# Substitutions in an antibody Fv against potato beta-expansin

Our target is beta-expansin from Solanum tuberosum: MAKFGQADQLRNLGRIDIYYKRVSCDHKQNIMFKVERGSNPHFLAIAIEAQNGDGDLSLVEIKHTNSNEWLHMQQMFGATWSINIYPDTQIPPFSIRLTSQNKHQVQADNVIPINWQAREIYYSNVNFSP

We start from this antibody Fv: VH: EVQLVESGGGVVQPGGSLRLSCVASGFSVSKRSMNWVRQAPGKGLEWVAFVQGVLNRKYYAESVRGRFTISRDDSKNTVFLQMDSLRPEDTAIYYCAKIRVYDEDNPNDQGLDHWGQGTLVTVSS VL: QSALTQPASVSGSPGQSITISCTGTTSDGGRYNNFSWYQQHPGKAPKAIIFDVKLASSGISNRFSGSKFGNTASLTISGLQAEDEADYYCAAYGDGGALLFGGGTKVTVL

Co-folded model of the target and the binder:
């Protein structure tokens, strides 16, 4: 299956070259966020899948629409990370930021939509470099 | 001072309908999730429904889904529970309750911090 | 069906400490992260006592305390007094936004 992804940007002094690379595939090759069955409006648990590299994350952070702060999620088990949600003040969509053990970061903006539900899979357009 | 006052309970036959009201003061129902919780005679507490404050989304216990409807009128600061197709097992005191205000220092602190005194619904022939 | 399990009753003498347990898991075997505790005297509405492990408000006696370990939340009443005789319910948010209550524990002061 072919993959689609966003083009990498390369910049140098005094010139901007923009390369747009589209990787055509199903969504399995970008990072996916599976909302676990136990999630509800007061508790979000996500399994983080299809990440490139060694697959180890040192930090997973979430940002709510009405905040500029990135909050730390707690690792529950394996690739599953969770956080309590106050549904009246911590408003989706949510953005997720991932930090690998090698300190590389990727950010999936607004990947958990306003109408999110347990057991749904939300697909990003990002991944770590191989 | 937060106050919640329920009304609209009464005696109704199976298959009948009732509409409960919960008038709130001391906060805005448009900004805080509001809950209905019921208690059958001699039994424990059972969550029924809630309406989310800002997003106005509605959630129901499986036992009442499709029969009960939660709604609110922000101009009257009032939450309603429309109960249709009532059954004898719906007999209970129905409480209105407010979700706790967010506390950044205590992020696990969720629950119902204020309760009304309840209104009795009896479903019998 | 996921449920929060409490003992049906607990008793103690004035001045003693008692503890009420509340045990449960989410539908996929995980922990609840948001336990709360409610006191209900006969004929009265429930009253919040503990959110997570802290007193619900400054008007709640510091004789009440909460703790959690693994899948169990606990409510402890120290210095038991006659007015503590009531029903006590734990709660946590479960699947689909449902607020799950335990079956309740009757506390008797001997």
């Amino acid at each position: 299956m072919a993959k689609f992804g966003q083009a990498d940007q390369l910049r140098n002094l005094g010139r901007i070259d923009i390369y747009y690379k589209r990787v055509s595939c199903d969504h399995k090759q970008n990072i996916m966020f599976k909302v676990e069955r136990g999630s509800n409006p007061h508790f979000l648990a996500i399994a983080i899948e299809a990440q490139n590299g060694d697959g180890d994350l040192s930090l997973v952070e979430i940002k709510h629409t009405n905040s500029n702060e990135w909050l730390h999620m707690q690792q529950m088990f394996g690739a599953t990370w969770s956080i309590n949600i106050y549904p009246d003040t911590q408003i989706p969509p949510f953005s997720i930021r991932l930090t690998s053990q090698n300190k590389h970061q990727v950010q999936a903006d607004n990947v958990i939509p306003i109408n999110w539900q347990a057991r749904e899979i939300y697909y990003s357009n990002v991944n770590f470099s191989p | 001072e937060v106050q919640l006052v329920e009304s609209g309970g009464g005696v109704v036959q199976p298959g009948g309908s009732l509409r409960l009201s919960c008038v709130a003061s001391g906060f805005s129902v448009s900004k805080r999730s509001m809950n209905w919780v019921r208690q059958a005679p001699g039994k424990g507490l059972e969550w029924v429904a809630f309406v989310q404050g800002v997003l106005n989304r509605k959630y129901y216990a499986e036992s009442v889904r499709g029969r009960f409807t939660i709604s609110r009128d922000d101009s009257k600061n009032t939450v309603f529970l429309q109960m249709d197709s009532l059954r004898p097992e719906d007999t209970a005191i129905y409480y209105c309750a407010k979700i706790r205000v967010y506390d950044e220092d205590n992020p696990n602190d969720q629950g119902l911090d204020h309760w009304g005194q309840g209104t009795l619904v009896t479903v019998s022939s | 069906q996921s449920a929060l399990t409490q003992p049906a009753s607990v008793s103690g003498s004035p001045g003693q400490s008692i503890t009420i347990s509340c045990t449960g898991t989410t539908s996929d075997g995980g922990r609840y992260n948001n336990f709360s505790w409610y006191q209900q005297h006969p004929g009265k509405a429930p009253k919040a006592i503990i959110f997570d492990v802290k007193l619900a408000s400054s008007g709640i006696s510091n004789r009440f305390s909460g703790s959690k370990f693994g899948n169990t939340a606990s409510l402890t009443i120290s210095g038991l007094q006659a007015e503590d005789e009531a029903d006590y319910y734990c709660a946590a948010y479960g699947d689909g936004g449902a607020l799950l209550f335990g079956g309740g524990t009757k506390v008797t002061v001997l």

All structures and binding effects are model predictions, and experiments might show something different.

## L:Asn33Thr

We number each chain sequentially, with H: for heavy, L: for light and no prefix for the target. We begin at L:Asn33, which rests against Phe43, and substitute threonine. The predicted effect is neutral for binding. Threonine keeps that contact, so either small side chain seems to serve. The parent sequence stays.

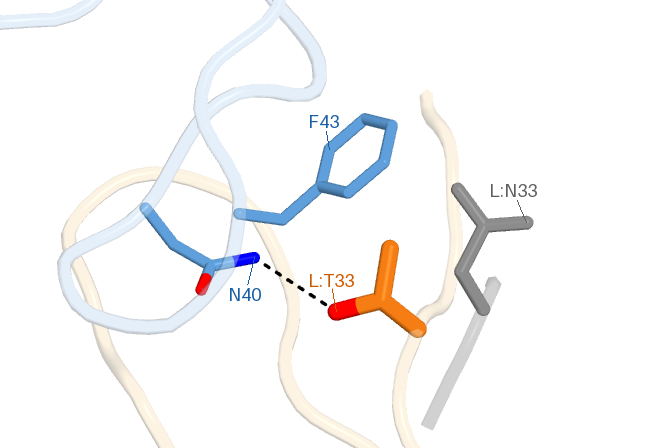
L:Asn33Thr near Asn40 and Phe43, with the old side chain gray, the new one orange and target residues blue. In every panel, a dashed line is a polar contact in that particular model; the discussion ignores those that don't recur across predictions.

## H:Arg57Lys

H:Arg57 hydrogen-bonds to the Ile114 backbone and leans on Asn115. Once lysine is introduced, the modelled interaction strengthens, and we carry it forward.

Lysine only grazes those residues, but elsewhere H:Ile99 meets Pro87 and L:Asp28 forms a salt bridge with Arg37. Perhaps the smaller side chain lets the Fv settle differently.

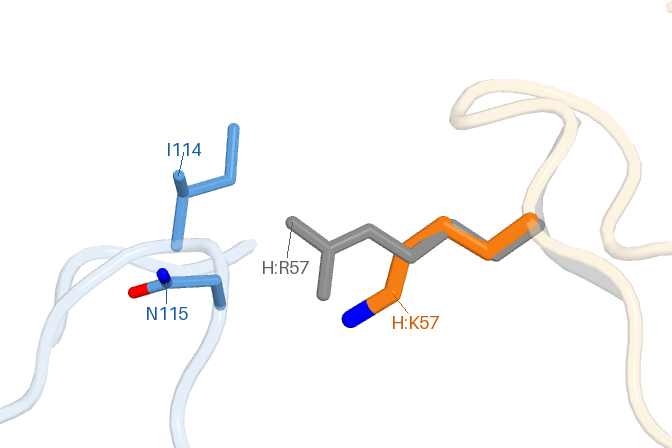
H:Arg57Lys beside Ile114 and Asn115.

## H:Gly53Ala and L:Tyr93Pro

The backbone of H:Gly53 hydrogen-bonds to Asp88, while L:Tyr93 lies against His42. The computed binding call for this pair is a large loss, and we drop it.

The model cannot place this variant reliably. Alanine restricts a flexible backbone, and proline removes an aromatic ring and a backbone NH, so either could be responsible.

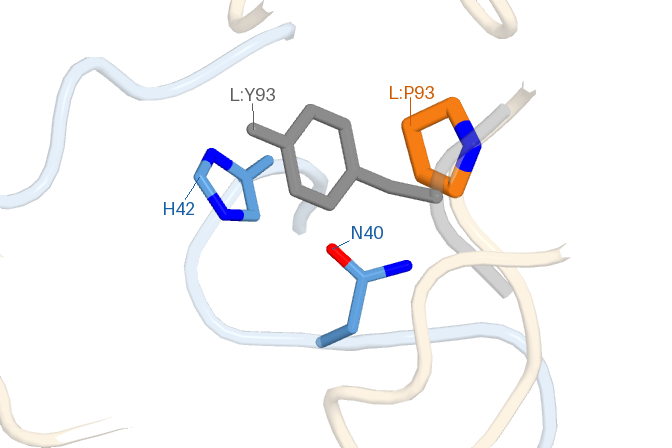
L:Tyr93Pro with Asn40 and His42.

## H:Gln110Glu and L:Asp28Ser

H:Gln110 hydrogen-bonds to His42 and the Ile85 backbone, and touches Tyr86. L:Asp28 pairs with Arg37. Should these substitutions be adopted, we expect the target to be held more weakly, so we leave them behind.

The pose is uncertain, but chemistry suggests two costs: glutamate lacks glutamine's hydrogen-bond donor, and serine lacks the charge for a salt bridge.

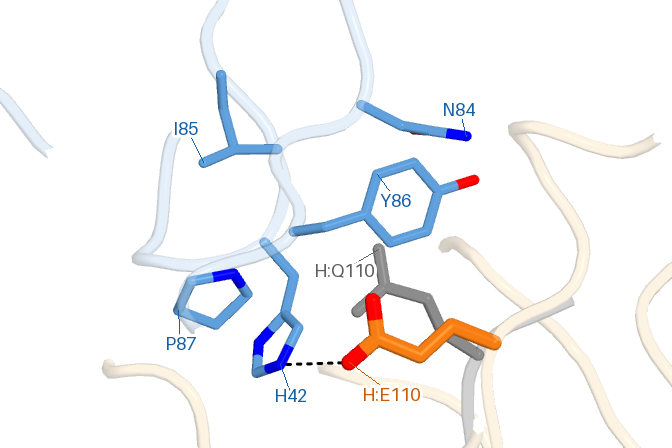
H:Gln110Glu among His42, Asn84, Ile85, Tyr86 and Pro87.

## H:Ile99Glu and H:Asp109Ala

H:Ile99 contacts Pro87, and H:Asp109 bonds to Tyr86 through its backbone. Together, the substitutions are predicted to be favorable for binding, and both join the parent sequence.

H:Glu99 hydrogen-bonds to His42, despite sitting near the like charge of Asp88. H:Ala109 keeps the backbone bond, which needs no carboxylate. Meanwhile H:Gln110 gains contact with Asn84, and L:Arg31 with Gly38 and Phe43. Moving an acid to where it has a partner may help, though we cannot divide the credit.

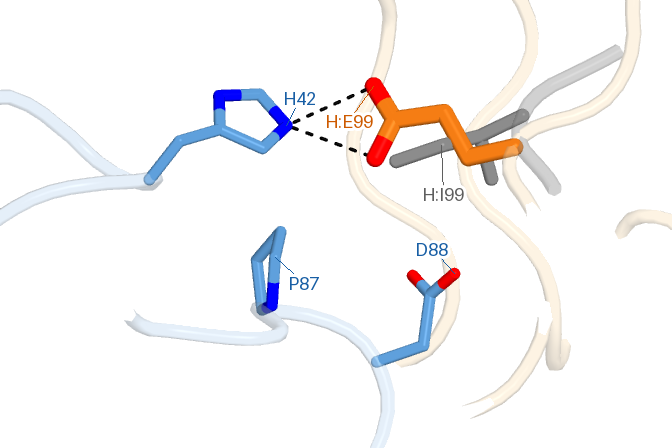
H:Ile99Glu with His42, Pro87 and Asp88.

## H:Tyr59Asn and L:Tyr93Phe

H:Tyr59 sits against Pro41, and L:Tyr93 against His42. With both substitutions in place, the predicted interaction persists essentially unaltered, and we keep the parent sequence.

Phenylalanine still meets His42, suggesting that the hydroxyl is dispensable. Asparagine loses Pro41, and H:Phe50 and H:Gln52 also shed contacts, while L:Asn33 picks up Phe43. The losses have surprisingly little apparent cost.

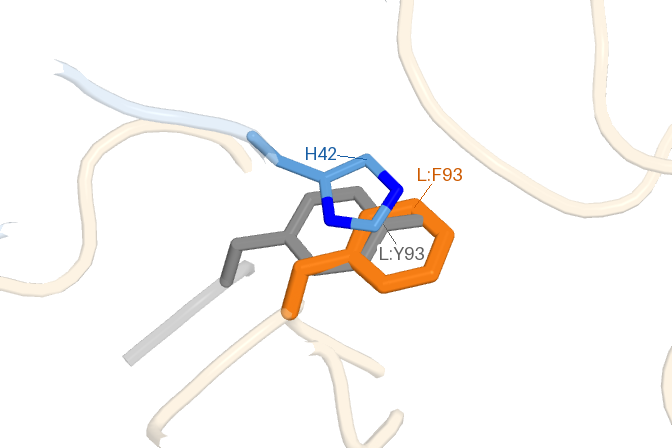
L:Tyr93Phe next to His42.

## H:Asn106Met and L:Asn34His

H:Asn106 makes a backbone hydrogen bond to Tyr86, and L:Asn34 just brushes Asn84. Here the modelled binding call is no real change, so neither substitution is kept.

Methionine preserves the backbone bond, and histidine adds a hydrogen bond to Asn84. That extra bond may merely replace one with water.

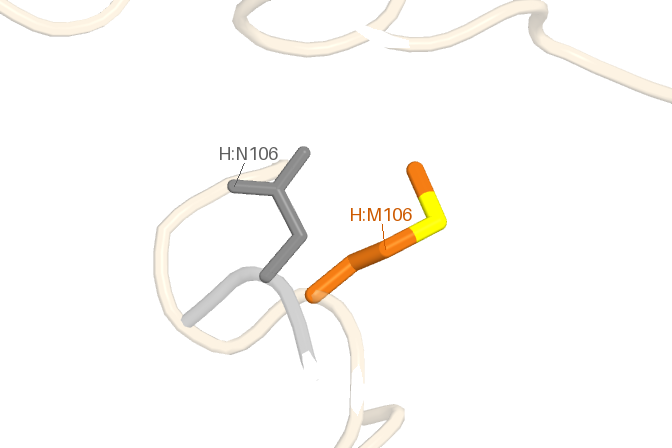
H:Asn106Met, with no target residue near enough to draw.

## H:Val54Gly and L:Asp95Glu

H:Val54 touches Ile91, while L:Asp95 skims Gly38. With this pair, the target is predicted to be held more tightly, and we adopt both.

Glycine gives up Ile91, and glutamate only brushes Asn40. H:Gln52 gains a hydrogen bond to the Pro87 backbone, but H:Ser33 and H:Gly53 lose theirs to Asp88. The contacts don't readily explain the gain; glycine might let the loop relax.

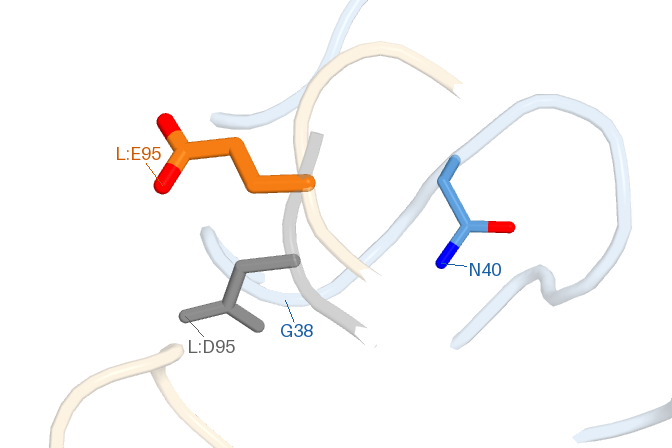
L:Asp95Glu near Gly38 and Asn40.

## H:Arg100Leu and L:Glu95Asp

H:Arg100 lightly touches Tyr86, and L:Glu95 lightly touches Asn40. The computed effect of substituting both is unfavorable for binding, and the parent sequence stands.

Leucine remains marginal at Tyr86, aspartate grazes Arg37 and Gly38, and H:Tyr102 loses Gln90, though hydrogen bonds to Asp88 and Asn84 appear elsewhere. This variant and the previous one would fit a preference for L:Glu95, but neither isolates it.

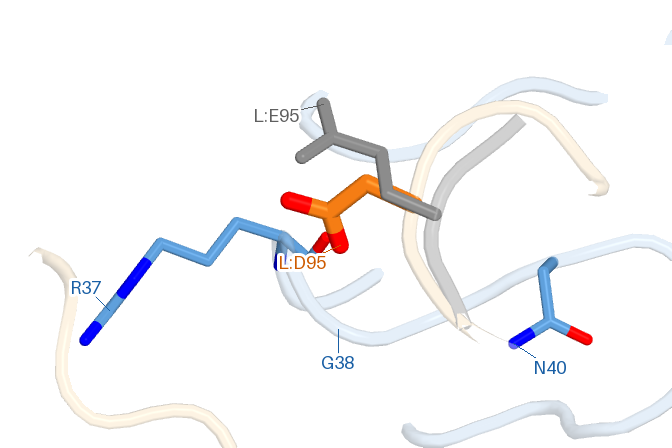
L:Glu95Asp with Arg37, Gly38 and Asn40.

## L:Gly29Val

L:Gly29 has no lasting contact with the target. Once valine is introduced, the predicted interaction strengthens, and this variant becomes the parent sequence.

Valine reaches Met76, on a target strand, although H:Tyr102 loses Gln90. Since this is a lone substitution, we can credit it, and covering a hydrophobic methionine is the likely reason.

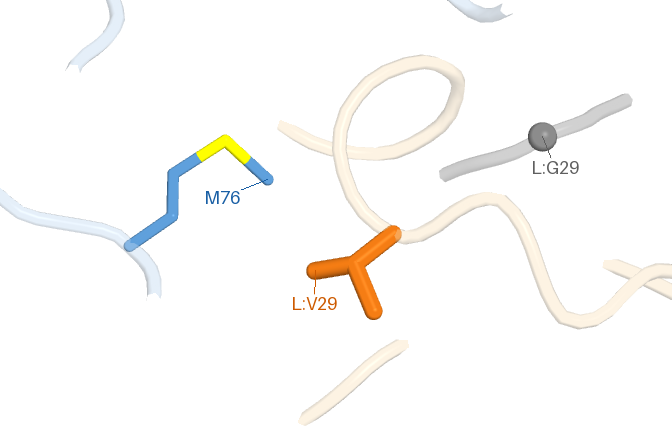
L:Gly29Val beside Met76.

## H:Ser28Thr and H:Glu104Pro

H:Ser28 makes no consistent target contact, and H:Glu104 sits near another acid, Glu69. The predicted call for these substitutions is about even, and we keep neither.

Neither new residue engages the target. Proline removes the like-charge pairing, so that repulsion may be mild, or its relief offset by a stiffer loop.

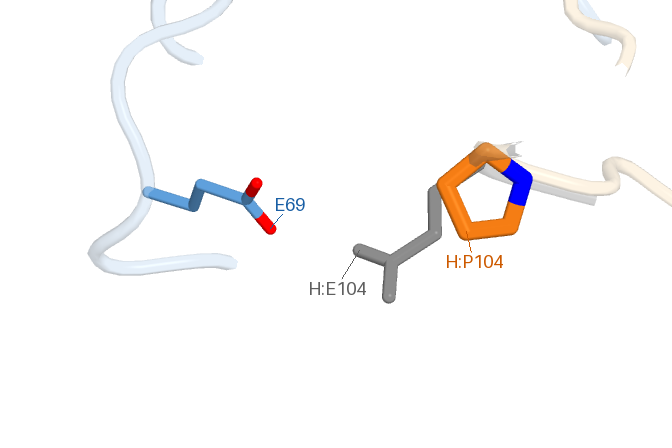
H:Glu104Pro and the target's Glu69.

## L:Arg31Gly and L:Ala56Arg

L:Arg31 now only skims Gly38, and L:Ala56 has no regular partner on the target. Should we adopt both substitutions, the model has the target held more weakly, so we discard them.

Glycine makes faint contact with Phe43, and the new arginine finds no partner. These contacts leave the loss unexplained.

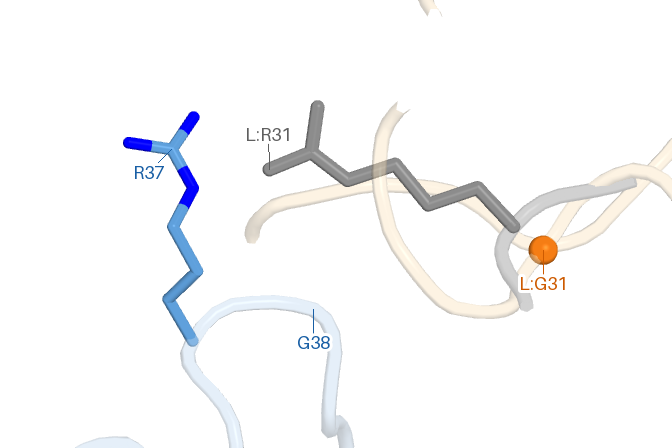
L:Arg31Gly near Arg37 and Gly38.

## L:Arg31Gly and L:Leu55Val

We again remove the arginine that skims Gly38, this time also changing L:Leu55, which doesn't engage the target. The modelled effect is neutral for binding, and the parent sequence remains.

Glycine again brushes Phe43, L:Val55 stays out of contact, and L:Val29 loses Met76. The comparison points toward L:Ala56Arg as the previous variant's problem, unless L:Leu55Val compensates here.

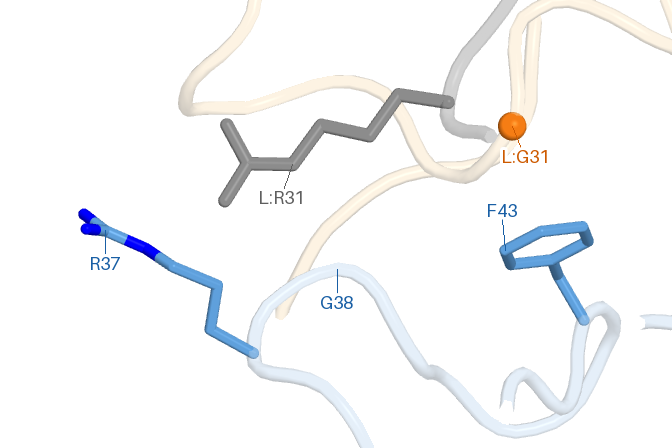
L:Arg31Gly with Arg37, Gly38 and Phe43.

## H:Arg32Tyr and H:Asn108Thr

H:Arg32 forms a salt bridge with Asp88, and H:Asn108 hydrogen-bonds to Asn84. Once both are replaced, the computed interaction weakens, and we set the variant aside.

Tyrosine scarcely reaches Asp88, threonine touches Asn84 without the bond, and L:Val29 loses Met76. H:Gln110 picks up a bond to Asn84, but that apparently cannot cover the losses.

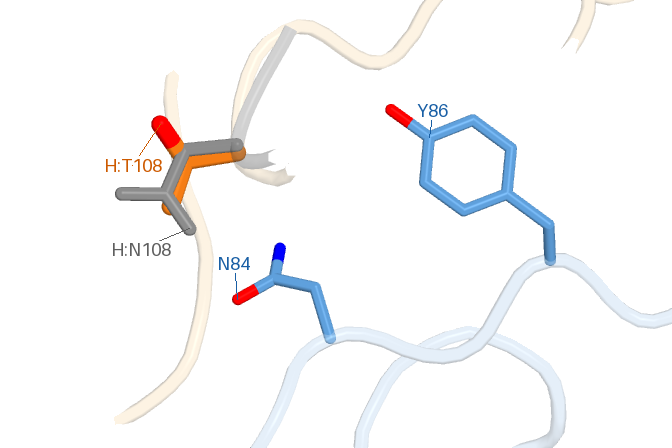
H:Asn108Thr beside Asn84 and Tyr86.

## What this target wants

Our best design carries H:Val54Gly, H:Arg57Lys, H:Ile99Glu, H:Asp109Ala, L:Gly29Val and L:Asp95Glu. It is predicted to bind far better than the start, with a confidently modelled interface.

Its sequence is: VH: EVQLVESGGGVVQPGGSLRLSCVASGFSVSKRSMNWVRQAPGKGLEWVAFVQGGLNKKYYAESVRGRFTISRDDSKNTVFLQMDSLRPEDTAIYYCAKERVYDEDNPNAQGLDHWGQGTLVTVSS VL: QSALTQPASVSGSPGQSITISCTGTTSDVGRYNNFSWYQQHPGKAPKAIIFDVKLASSGISNRFSGSKFGNTASLTISGLQAEDEADYYCAAYGEGGALLFGGGTKVTVL

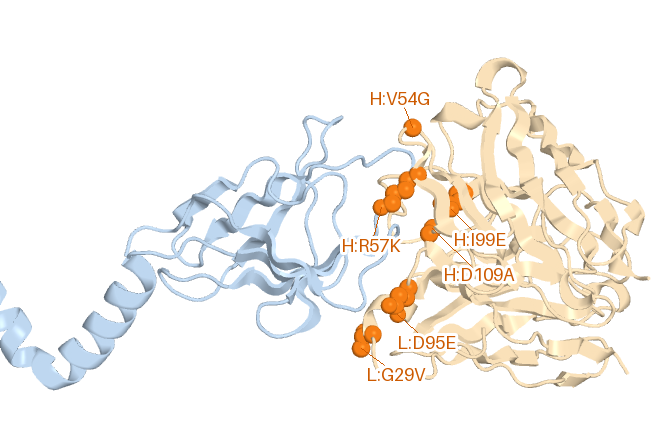
The final complex, with the target pale blue, the binder pale orange and substituted side chains as orange spheres.

The predictions favor a heavy-chain loop that grips Asn84 through Tyr86, using backbone bonds from H:Pro107 and H:Ala109, amides at H:Asn108 and H:Gln110, and the ring of H:Tyr102. At His42, they favor the hydrogen-bonding H:Glu99 and an aromatic ring at L:93.

Around that center, the favored design pairs opposite charges, H:Arg32 with Asp88 and L:Asp28 with Arg37. It also covers hydrophobic patches, with L:Val29 on Met76 and H:Leu55 on Ile91 and Ile114. Lysine is preferred to arginine at H:57.

The models argue against removing those salt bridges and amides, combining H:Gly53Ala with L:Tyr93Pro, and probably placing arginine at L:56. Those cautions all come from paired substitutions, so the blame on any single position remains an inference.